The starting design is a nanobody set against the translation initiation factor IF-2 N-terminal domain-containing protein from Enterobacteriaceae.

Target sequence: NNTANTRSPKKGGRRGEEQSFRDNSHKRGLKSSQANKHGFEKPVKKQVYDVEIGETIVVADLAAKMAVKVREVIKSLMKMGELVTQNQAIDQEIAALVVEEMGHNPVLVS

Starting nanobody: EVQLVESGGGVVQPGGSLRLSCAASGSTVSNNLMAWYRQAPGKQRELVALITRGGRTKSADSVKGRFTISRVNAKDTVYLQMNSLRPEDTALYYCYMLELLEGSVESYWGQGTLVTVSS

A model of the two together, with the target as the first chain:
Amino acid sequence: NNTANTRSPKKGGRRGEEQSFRDNSHKRGLKSSQANKHGFEKPVKKQVYDVEIGETIVVADLAAKMAVKVREVIKSLMKMGELVTQNQAIDQEIAALVVEEMGHNPVLVS
Amino acid sequence: EVQLVESGGGVVQPGGSLRLSCAASGSTVSNNLMAWYRQAPGKQRELVALITRGGRTKSADSVKGRFTISRVNAKDTVYLQMNSLRPEDTALYYCYMLELLEGSVESYWGQGTLVTVSS
Repeated sequence: NNTANTRSPKKGGRRGEEQSFRDNSHKRGLKSSQANKHGFEKPVKKQVYDVEIGETIVVADLAAKMAVKVREVIKSLMKMGELVTQNQAIDQEIAALVVEEMGHNPVLVS
Repeated sequence: EVQLVESGGGVVQPGGSLRLSCAASGSTVSNNLMAWYRQAPGKQRELVALITRGGRTKSADSVKGRFTISRVNAKDTVYLQMNSLRPEDTALYYCYMLELLEGSVESYWGQGTLVTVSS
């Protein structure tokens, strides 16, 4: 579901989509999309970032590391029951979950 | 290899209760973030509730006050107690582990257990 996660809020869980997965088999063997990455209307190829997360991270900084608007991170956190502002810090494991949900690779640093 | 096996789904009338179980093997529930997600027909998969390594829980607004996530570390099992069930809670419920390793993170999903709330 992560390959089509294009700024949509997480209303029913993780999101992804692409019809027939034409784009997802165009290169090396990893182009074939996994079944659990269903996005229906994947935009063009998405840059996947390695996102370093310390013991905490400020919401705005997390958004910057993923090149998304802060409001998208706040929306994701709100769906988890976290009501935070852009200047508040969140702990490492919540941040890692947000990074996973947005299709990036969390890297935990201490 | 990490495996998550859900159980406890079934058919229940509105207002009823169910308890879902997720047995983990290959990793421990106390060392990782555990969560329940659900996916209703025609909808995107959504977070229902999570429990952190330290035991703090969070839940989606749509289920707050009705669903409770918990874990029993000695059994490597996570539970979702679902009370006051509504037809809109009908979905396939998935157990999820965010495995926190040194420097890296891995996601694991169970196969899902079906909950149907019907009058």

All structures and binding effects described here come from computation, with none measured. Residues are numbered sequentially along each chain, without an antibody numbering scheme.

The nanobody sits across a target helix running through E93, I94, A96, L97, E100 and E101. Binder L33, L50, Y96 and L98 lie against this helix, while framework Y37 hydrogen-bonds to target E101. On one side, CDR2 forms salt bridges with target E82, D91 and E93. On the other, CDR3 reaches the target strand carrying P106 and L108. Each candidate makes one change to the parent sequence, meaning the best design so far.

## L98Y in CDR3

Q: Binder L98 rests against target A96, L97 and E100. How does L98Y fare compared with the parent sequence?

A: It is predicted to fare far worse, and no reliable binding arrangement emerges. Tyrosine may be placing its polar hydroxyl in a spot that cannot accommodate it.

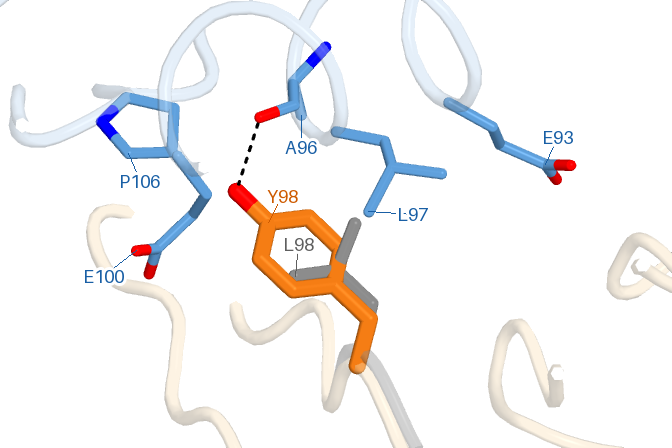
L98Y near target A96, L97 and E100, with the old side chain in gray, the new one in orange and target residues in blue. These views use one predicted model apiece and draw its polar contacts as dashes; the text goes by what most predictions agree on, which may be fewer bonds.

## T52N in CDR2

Q: Binder T52 leans on target E93. What is the expected outcome of T52N?

A: Binding is likely impaired. Asparagine only grazes E93, the nanobody moves, and binder L33 loses its own contact with E93. The position probably needs nonpolar surface against the glutamate's carbon stem, which an amide supplies poorly.

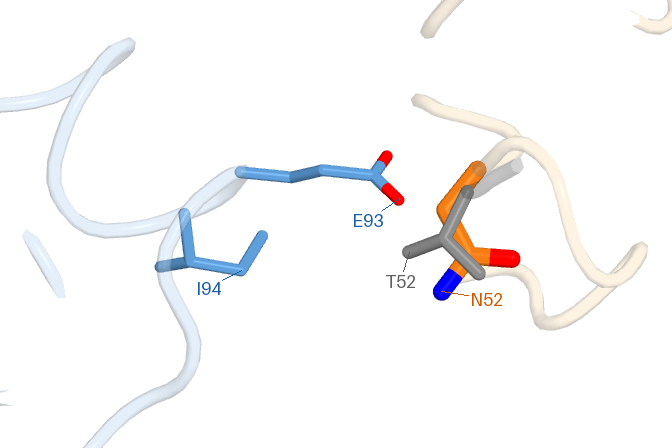
T52N with target E93 and I94.

## L50A in CDR2

Q: Binder L50 sits against target I94. If you tried L50A, what would you anticipate?

A: A large predicted decline. Alanine makes no consistent target contact, the binder repositions, and the salt bridge from binder R56 to target E82 disappears. Leucine seems to provide both hydrophobic contact and support for the rest of CDR2.

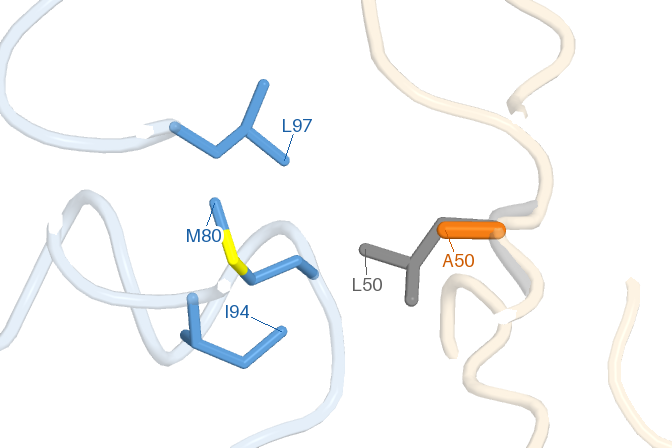
L50A with target M80, I94 and L97.

## V105K in CDR3

Q: Binder V105 meets target P106 and L108. What's the binding outcome of V105K?

A: A predicted reduction. Lysine forms a salt bridge with target E100 and touches target N105 and P106, but leaves L108. The binder moves, bringing its L100 against target A96. The new charge pair apparently cannot replace valine's compact fit on the strand.

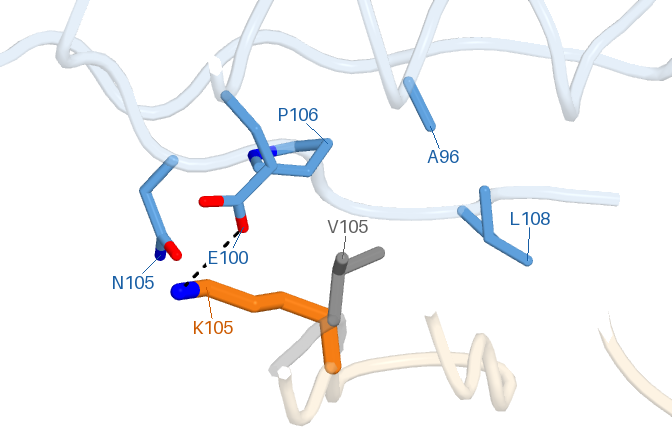
V105K with target E100, N105, P106 and L108.

## Y96L in CDR3

Q: Binder Y96 lies against target L97. How does Y96L compare with the parent sequence?

A: It is predicted to fare about equally, so tyrosine stays. Leucine only brushes L97, which suggests that close contact from this position contributes little.

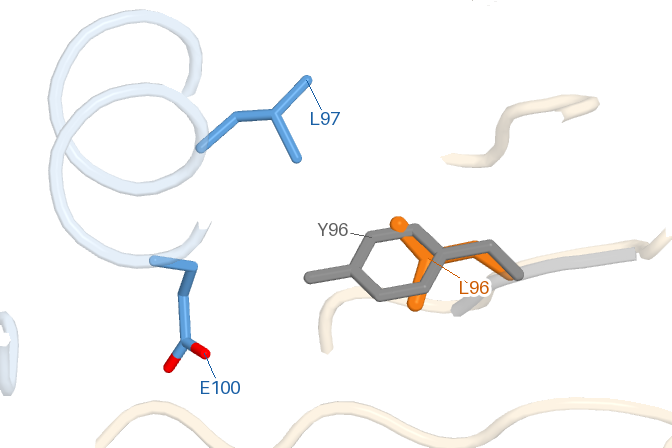
Y96L with target L97 and E100.

## L33Y in CDR1

Q: Binder L33 contacts target E93 and L97. What outcome is expected for L33Y?

A: Binding is likely much impaired, and the candidate finds no dependable placement on the target. Leucine sits in the middle of the interface, where a larger ring with a polar tip may not fit.

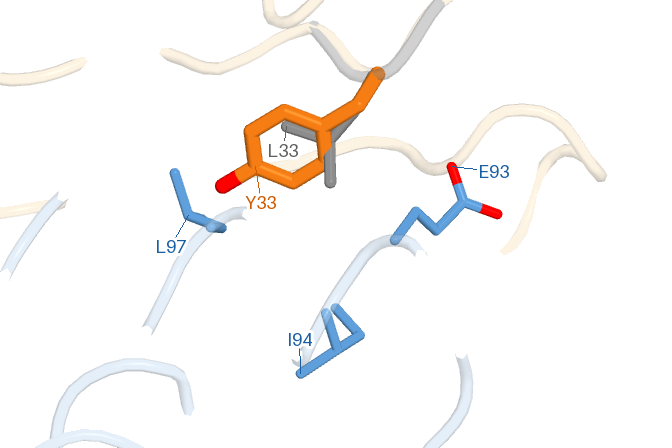
L33Y laid onto the parent's pose, with target E93, I94 and L97.

## Y96R in CDR3

Q: Y96R replaces the binder tyrosine that touches target L97 with a positive charge. What would you anticipate?

A: Essentially no predicted change, and the parent is kept. Arginine trades the L97 contact for salt bridges with target E100 and E101. With tyrosine, leucine and arginine performing alike, the position looks tolerant, and extra charge pairing brings no clear gain.

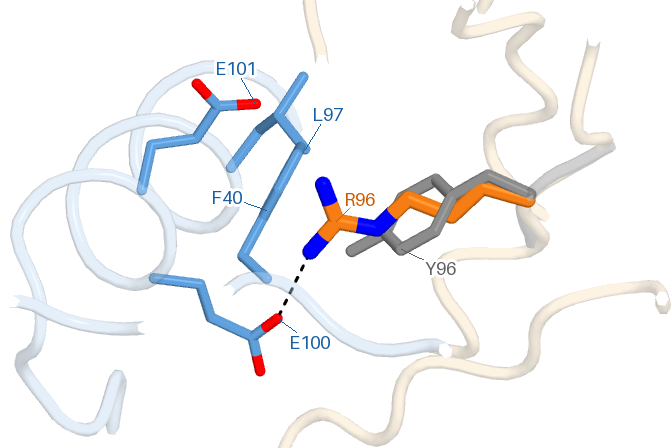
Y96R with target L97, E100 and E101, the old binder laid onto the new pose.

## L98P in CDR3

Q: What happens to binding when L98P replaces the binder leucine lying on target A96, L97 and E100?

A: A large reduction is predicted, with no trustworthy model of the complex. Proline has less reach and constrains the backbone, so it may both remove contact and distort CDR3.

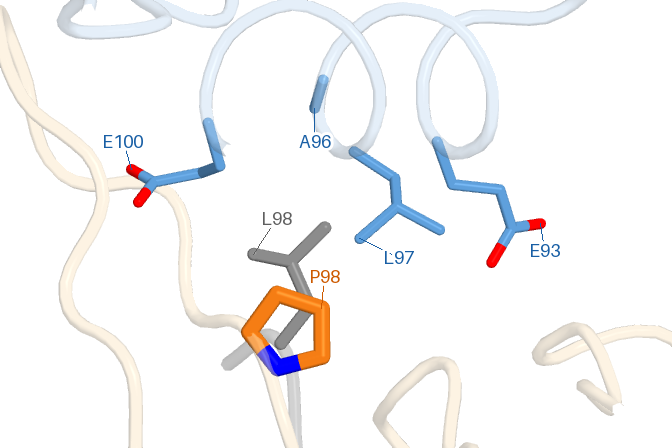
L98P laid onto the parent's pose, with target A96, L97 and E100.

## L98H in CDR3

Q: How does L98H fare in place of the same leucine, beside target A96, L97 and E100?

A: Far worse, by prediction. Histidine keeps all three contacts and even adds a hydrogen bond to E100, so the contacts alone don't explain the drop. Burying a polar ring against A96 and L97 may cost more than that bond returns.

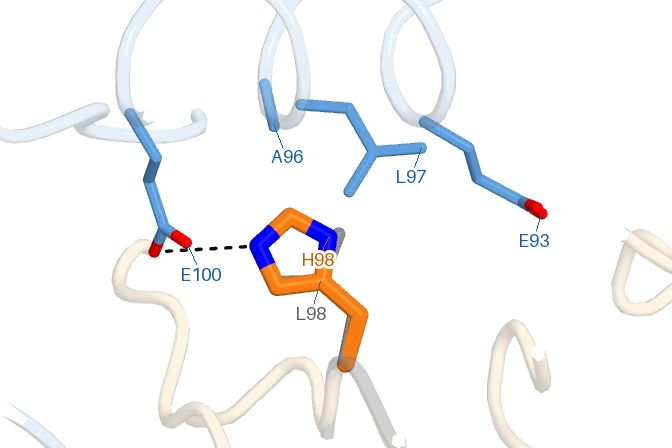
L98H with target A96, L97 and E100, the old binder laid onto the new pose.

## V105F in CDR3

Q: V105F puts an aromatic ring where binder valine touches target P106 and L108. What is the expected result?

A: Binding is likely much impaired. The nanobody shifts, and phenylalanine ends up against target E72, S76 and M102, with a backbone hydrogen bond to E72. Binder Y37 loses its hydrogen bond to target E101. The ring is probably too bulky for the original site.

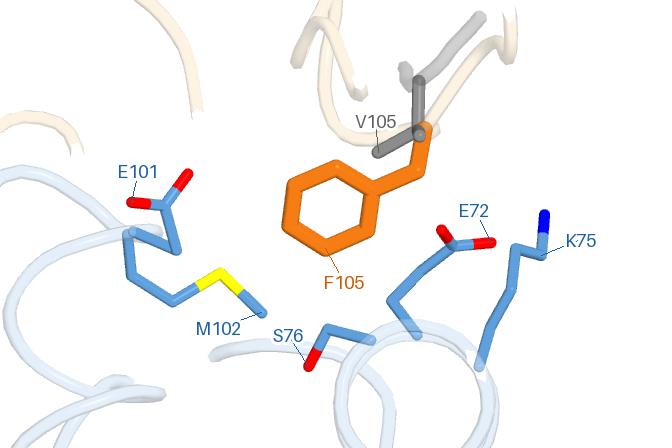
V105F with target E72, S76 and M102, the old binder laid onto the new pose.

## L98V in CDR3

Q: If you tried L98V, shortening the binder side chain that meets target A96, L97 and E100, what would you anticipate?

A: A steep predicted decline, with no convincing bound arrangement. Being hydrophobic is apparently not enough here. Valine is shorter and branches next to the backbone, so it may fail to reach the helix.

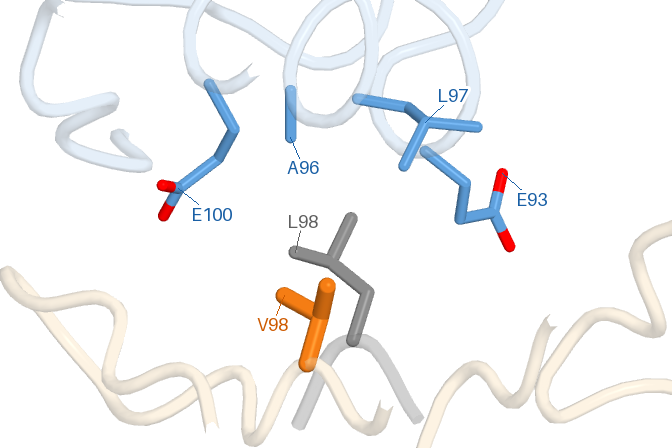
L98V with target A96, L97 and E100.

## L100D in CDR3

Q: Binder L100 spans target E93 and L108. What's the outcome of L100D?

A: A large predicted reduction, and the binder's placement becomes uncertain. Aspartate removes nonpolar surface from beside L108 and would bring a negative charge close to E93. Either could be responsible.

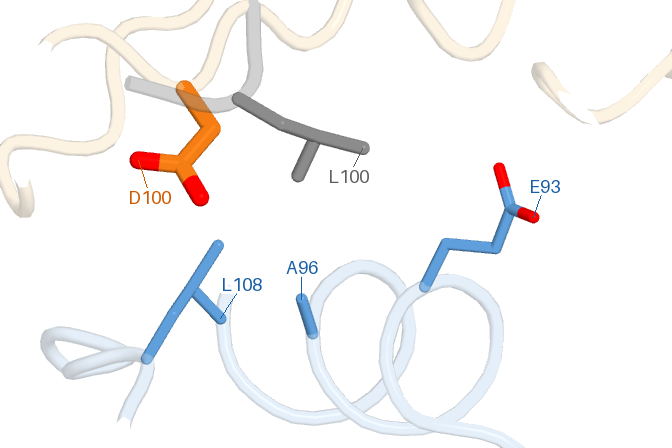
L100D laid onto the parent's pose, with target E93, A96 and L108.

## V105N in CDR3

Q: V105N makes the binder side chain next to target P106 and L108 polar. How does it fare?

A: It is predicted to fare worse. Asparagine touches P106 and hydrogen-bonds to its backbone, but the L108 contact is gone. The binder moves, and its W109 meets target H38. All three replacements for V105 lose L108 and shift the nanobody, suggesting that a small hydrophobe suits this site.

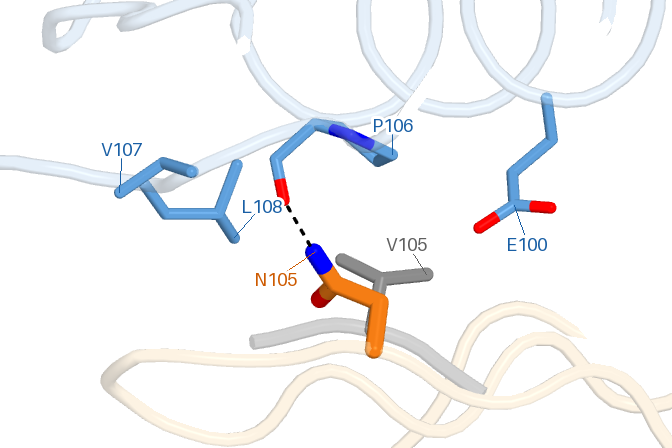
V105N with target P106, V107 and L108, the old binder laid onto the new pose.

## L101Y in CDR3

Q: Binder L101 only skims target L108. What outcome is expected for L101Y?

A: Binding is likely comparable, and leucine stays. The nanobody moves, and tyrosine finds no lasting target contact. This side chain probably lies outside the working interface.

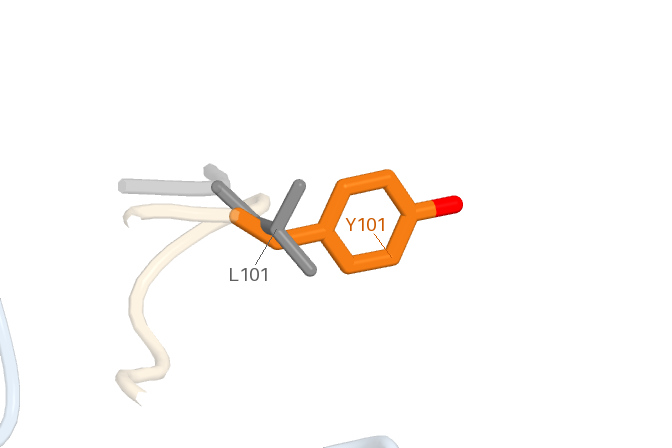
L101Y, with no target residue close enough to be drawn.

## G103N in CDR3

Q: Binder G103 makes faint contact with target V107 and L108. What would you anticipate from G103N?

A: Essentially no predicted change, so glycine is retained. Asparagine forms a backbone-to-backbone hydrogen bond with L108. Such a bond needs no particular side chain, which may be why adding one offers little.

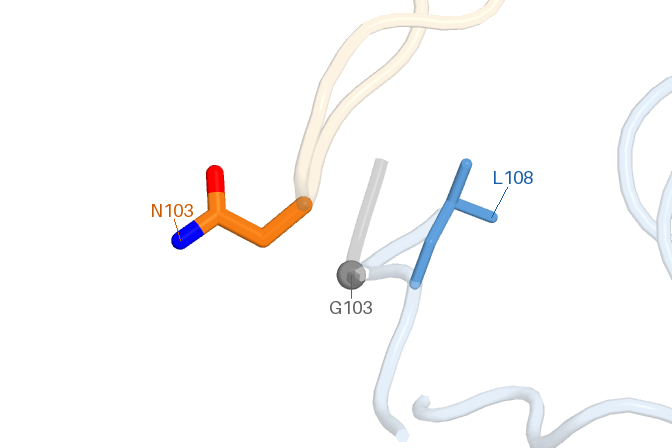
G103N with target L108.

## L98F in CDR3

Q: What's the binding outcome of L98F, which replaces the binder leucine against target A96, L97 and E100?

A: No meaningful shift is predicted, and the parent stands. Phenylalanine keeps all three contacts. It differs from tyrosine only by a hydroxyl, so ring bulk alone cannot explain the L98Y result. Together, the changes here suggest a need for a fully nonpolar side chain with at least leucine's reach.

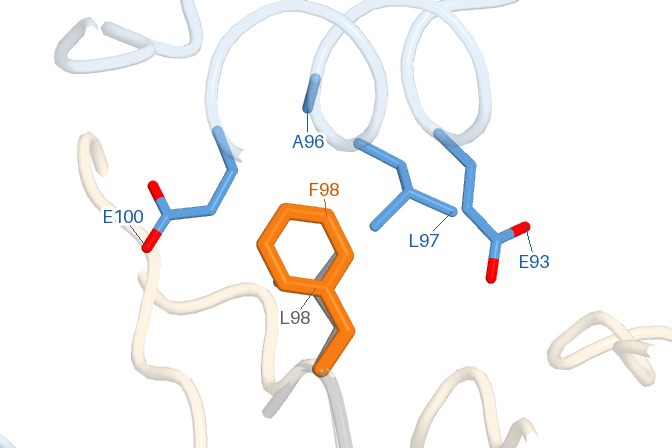
L98F with target A96, L97 and E100, the old binder laid onto the new pose.

## T52I in CDR2

Q: Binder T52 rests on target E93. How does T52I fare against the parent sequence?

A: It is predicted to fare better, and it becomes the new parent. Isoleucine still contacts E93, so the gain involves no new partner. It keeps threonine's branching while replacing the hydroxyl with hydrocarbon, and probably covers the glutamate's stem better. That also fits the decline with polar asparagine.

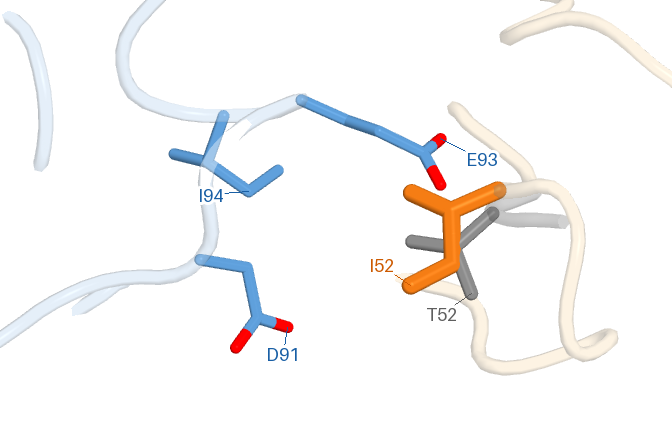
T52I with target D91, E93 and I94.

## K58S in CDR2

Q: Binder K58 lies against target E82 and forms a salt bridge with it. What outcome is expected for K58S in the parent carrying T52I?

A: Binding is likely improved, and the change is kept. Serine hydrogen-bonds to E82 and to the backbone of target M80 and G81, while binder I52 gains contact with target I94. A short polar side chain may let CDR2 settle closer, outweighing the lost salt bridge.

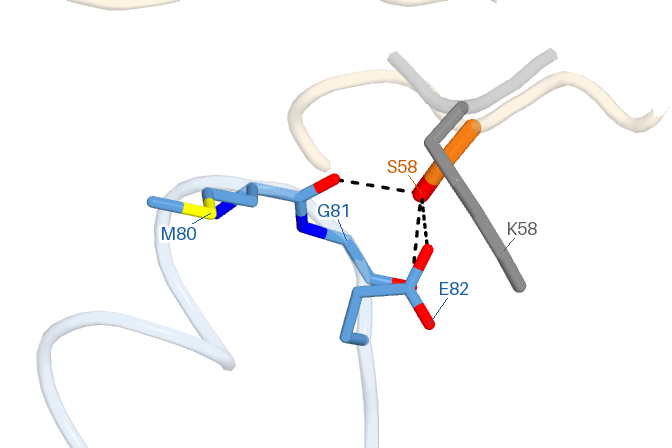
K58S with target M80, G81 and E82.

## What this target wants

The best design is T52I+K58S. It is predicted to bind far better than the starting nanobody, and its interface is modelled with confidence.

Final sequence: EVQLVESGGGVVQPGGSLRLSCAASGSTVSNNLMAWYRQAPGKQRELVALIIRGGRTSSADSVKGRFTISRVNAKDTVYLQMNSLRPEDTALYYCYMLELLEGSVESYWGQGTLVTVSS

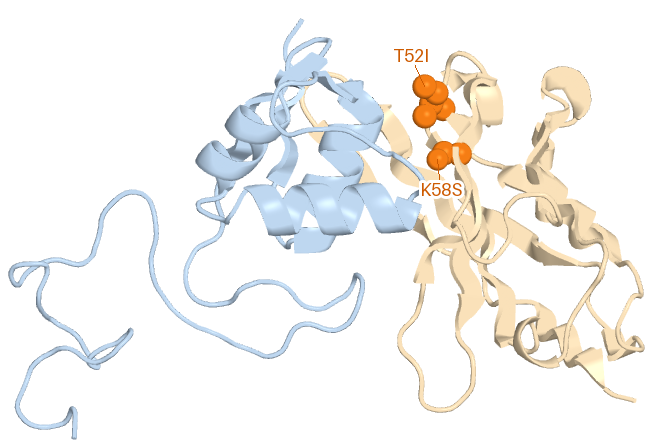
The final complex, with the target in pale blue, the binder in pale orange and the changed side chains, I52 and S58, as orange spheres.

The predictions favor well-fitted nonpolar side chains along the target helix, despite its many glutamates. Binder L33, L50 and I52 cover target E93, I94 and L97, and position 98 takes leucine or phenylalanine against A96, L97 and E100. Binder L100 and a compact V105 extend that surface to target L108 and P106.

Around this core, the predictions favor a small hydrogen-bonding serine at binder position 58, facing target M80, G81 and E82. The best design also retains salt bridges from binder R53 to target E93 and from binder R56 to target E82 and D91, plus the hydrogen bond from binder Y37 to target E101, though no candidate changes those residues. Binder positions 96, 101 and 103 tolerate the changes tried.

The predictions disfavor shortening binder L50 or L98, putting proline at 98 or bulky rings at 33 or 105, and bringing more polar or charged side chains to 52, 98, 100 or 105. At these core positions, a new hydrogen bond or salt bridge does not appear to make up for a poorer nonpolar fit.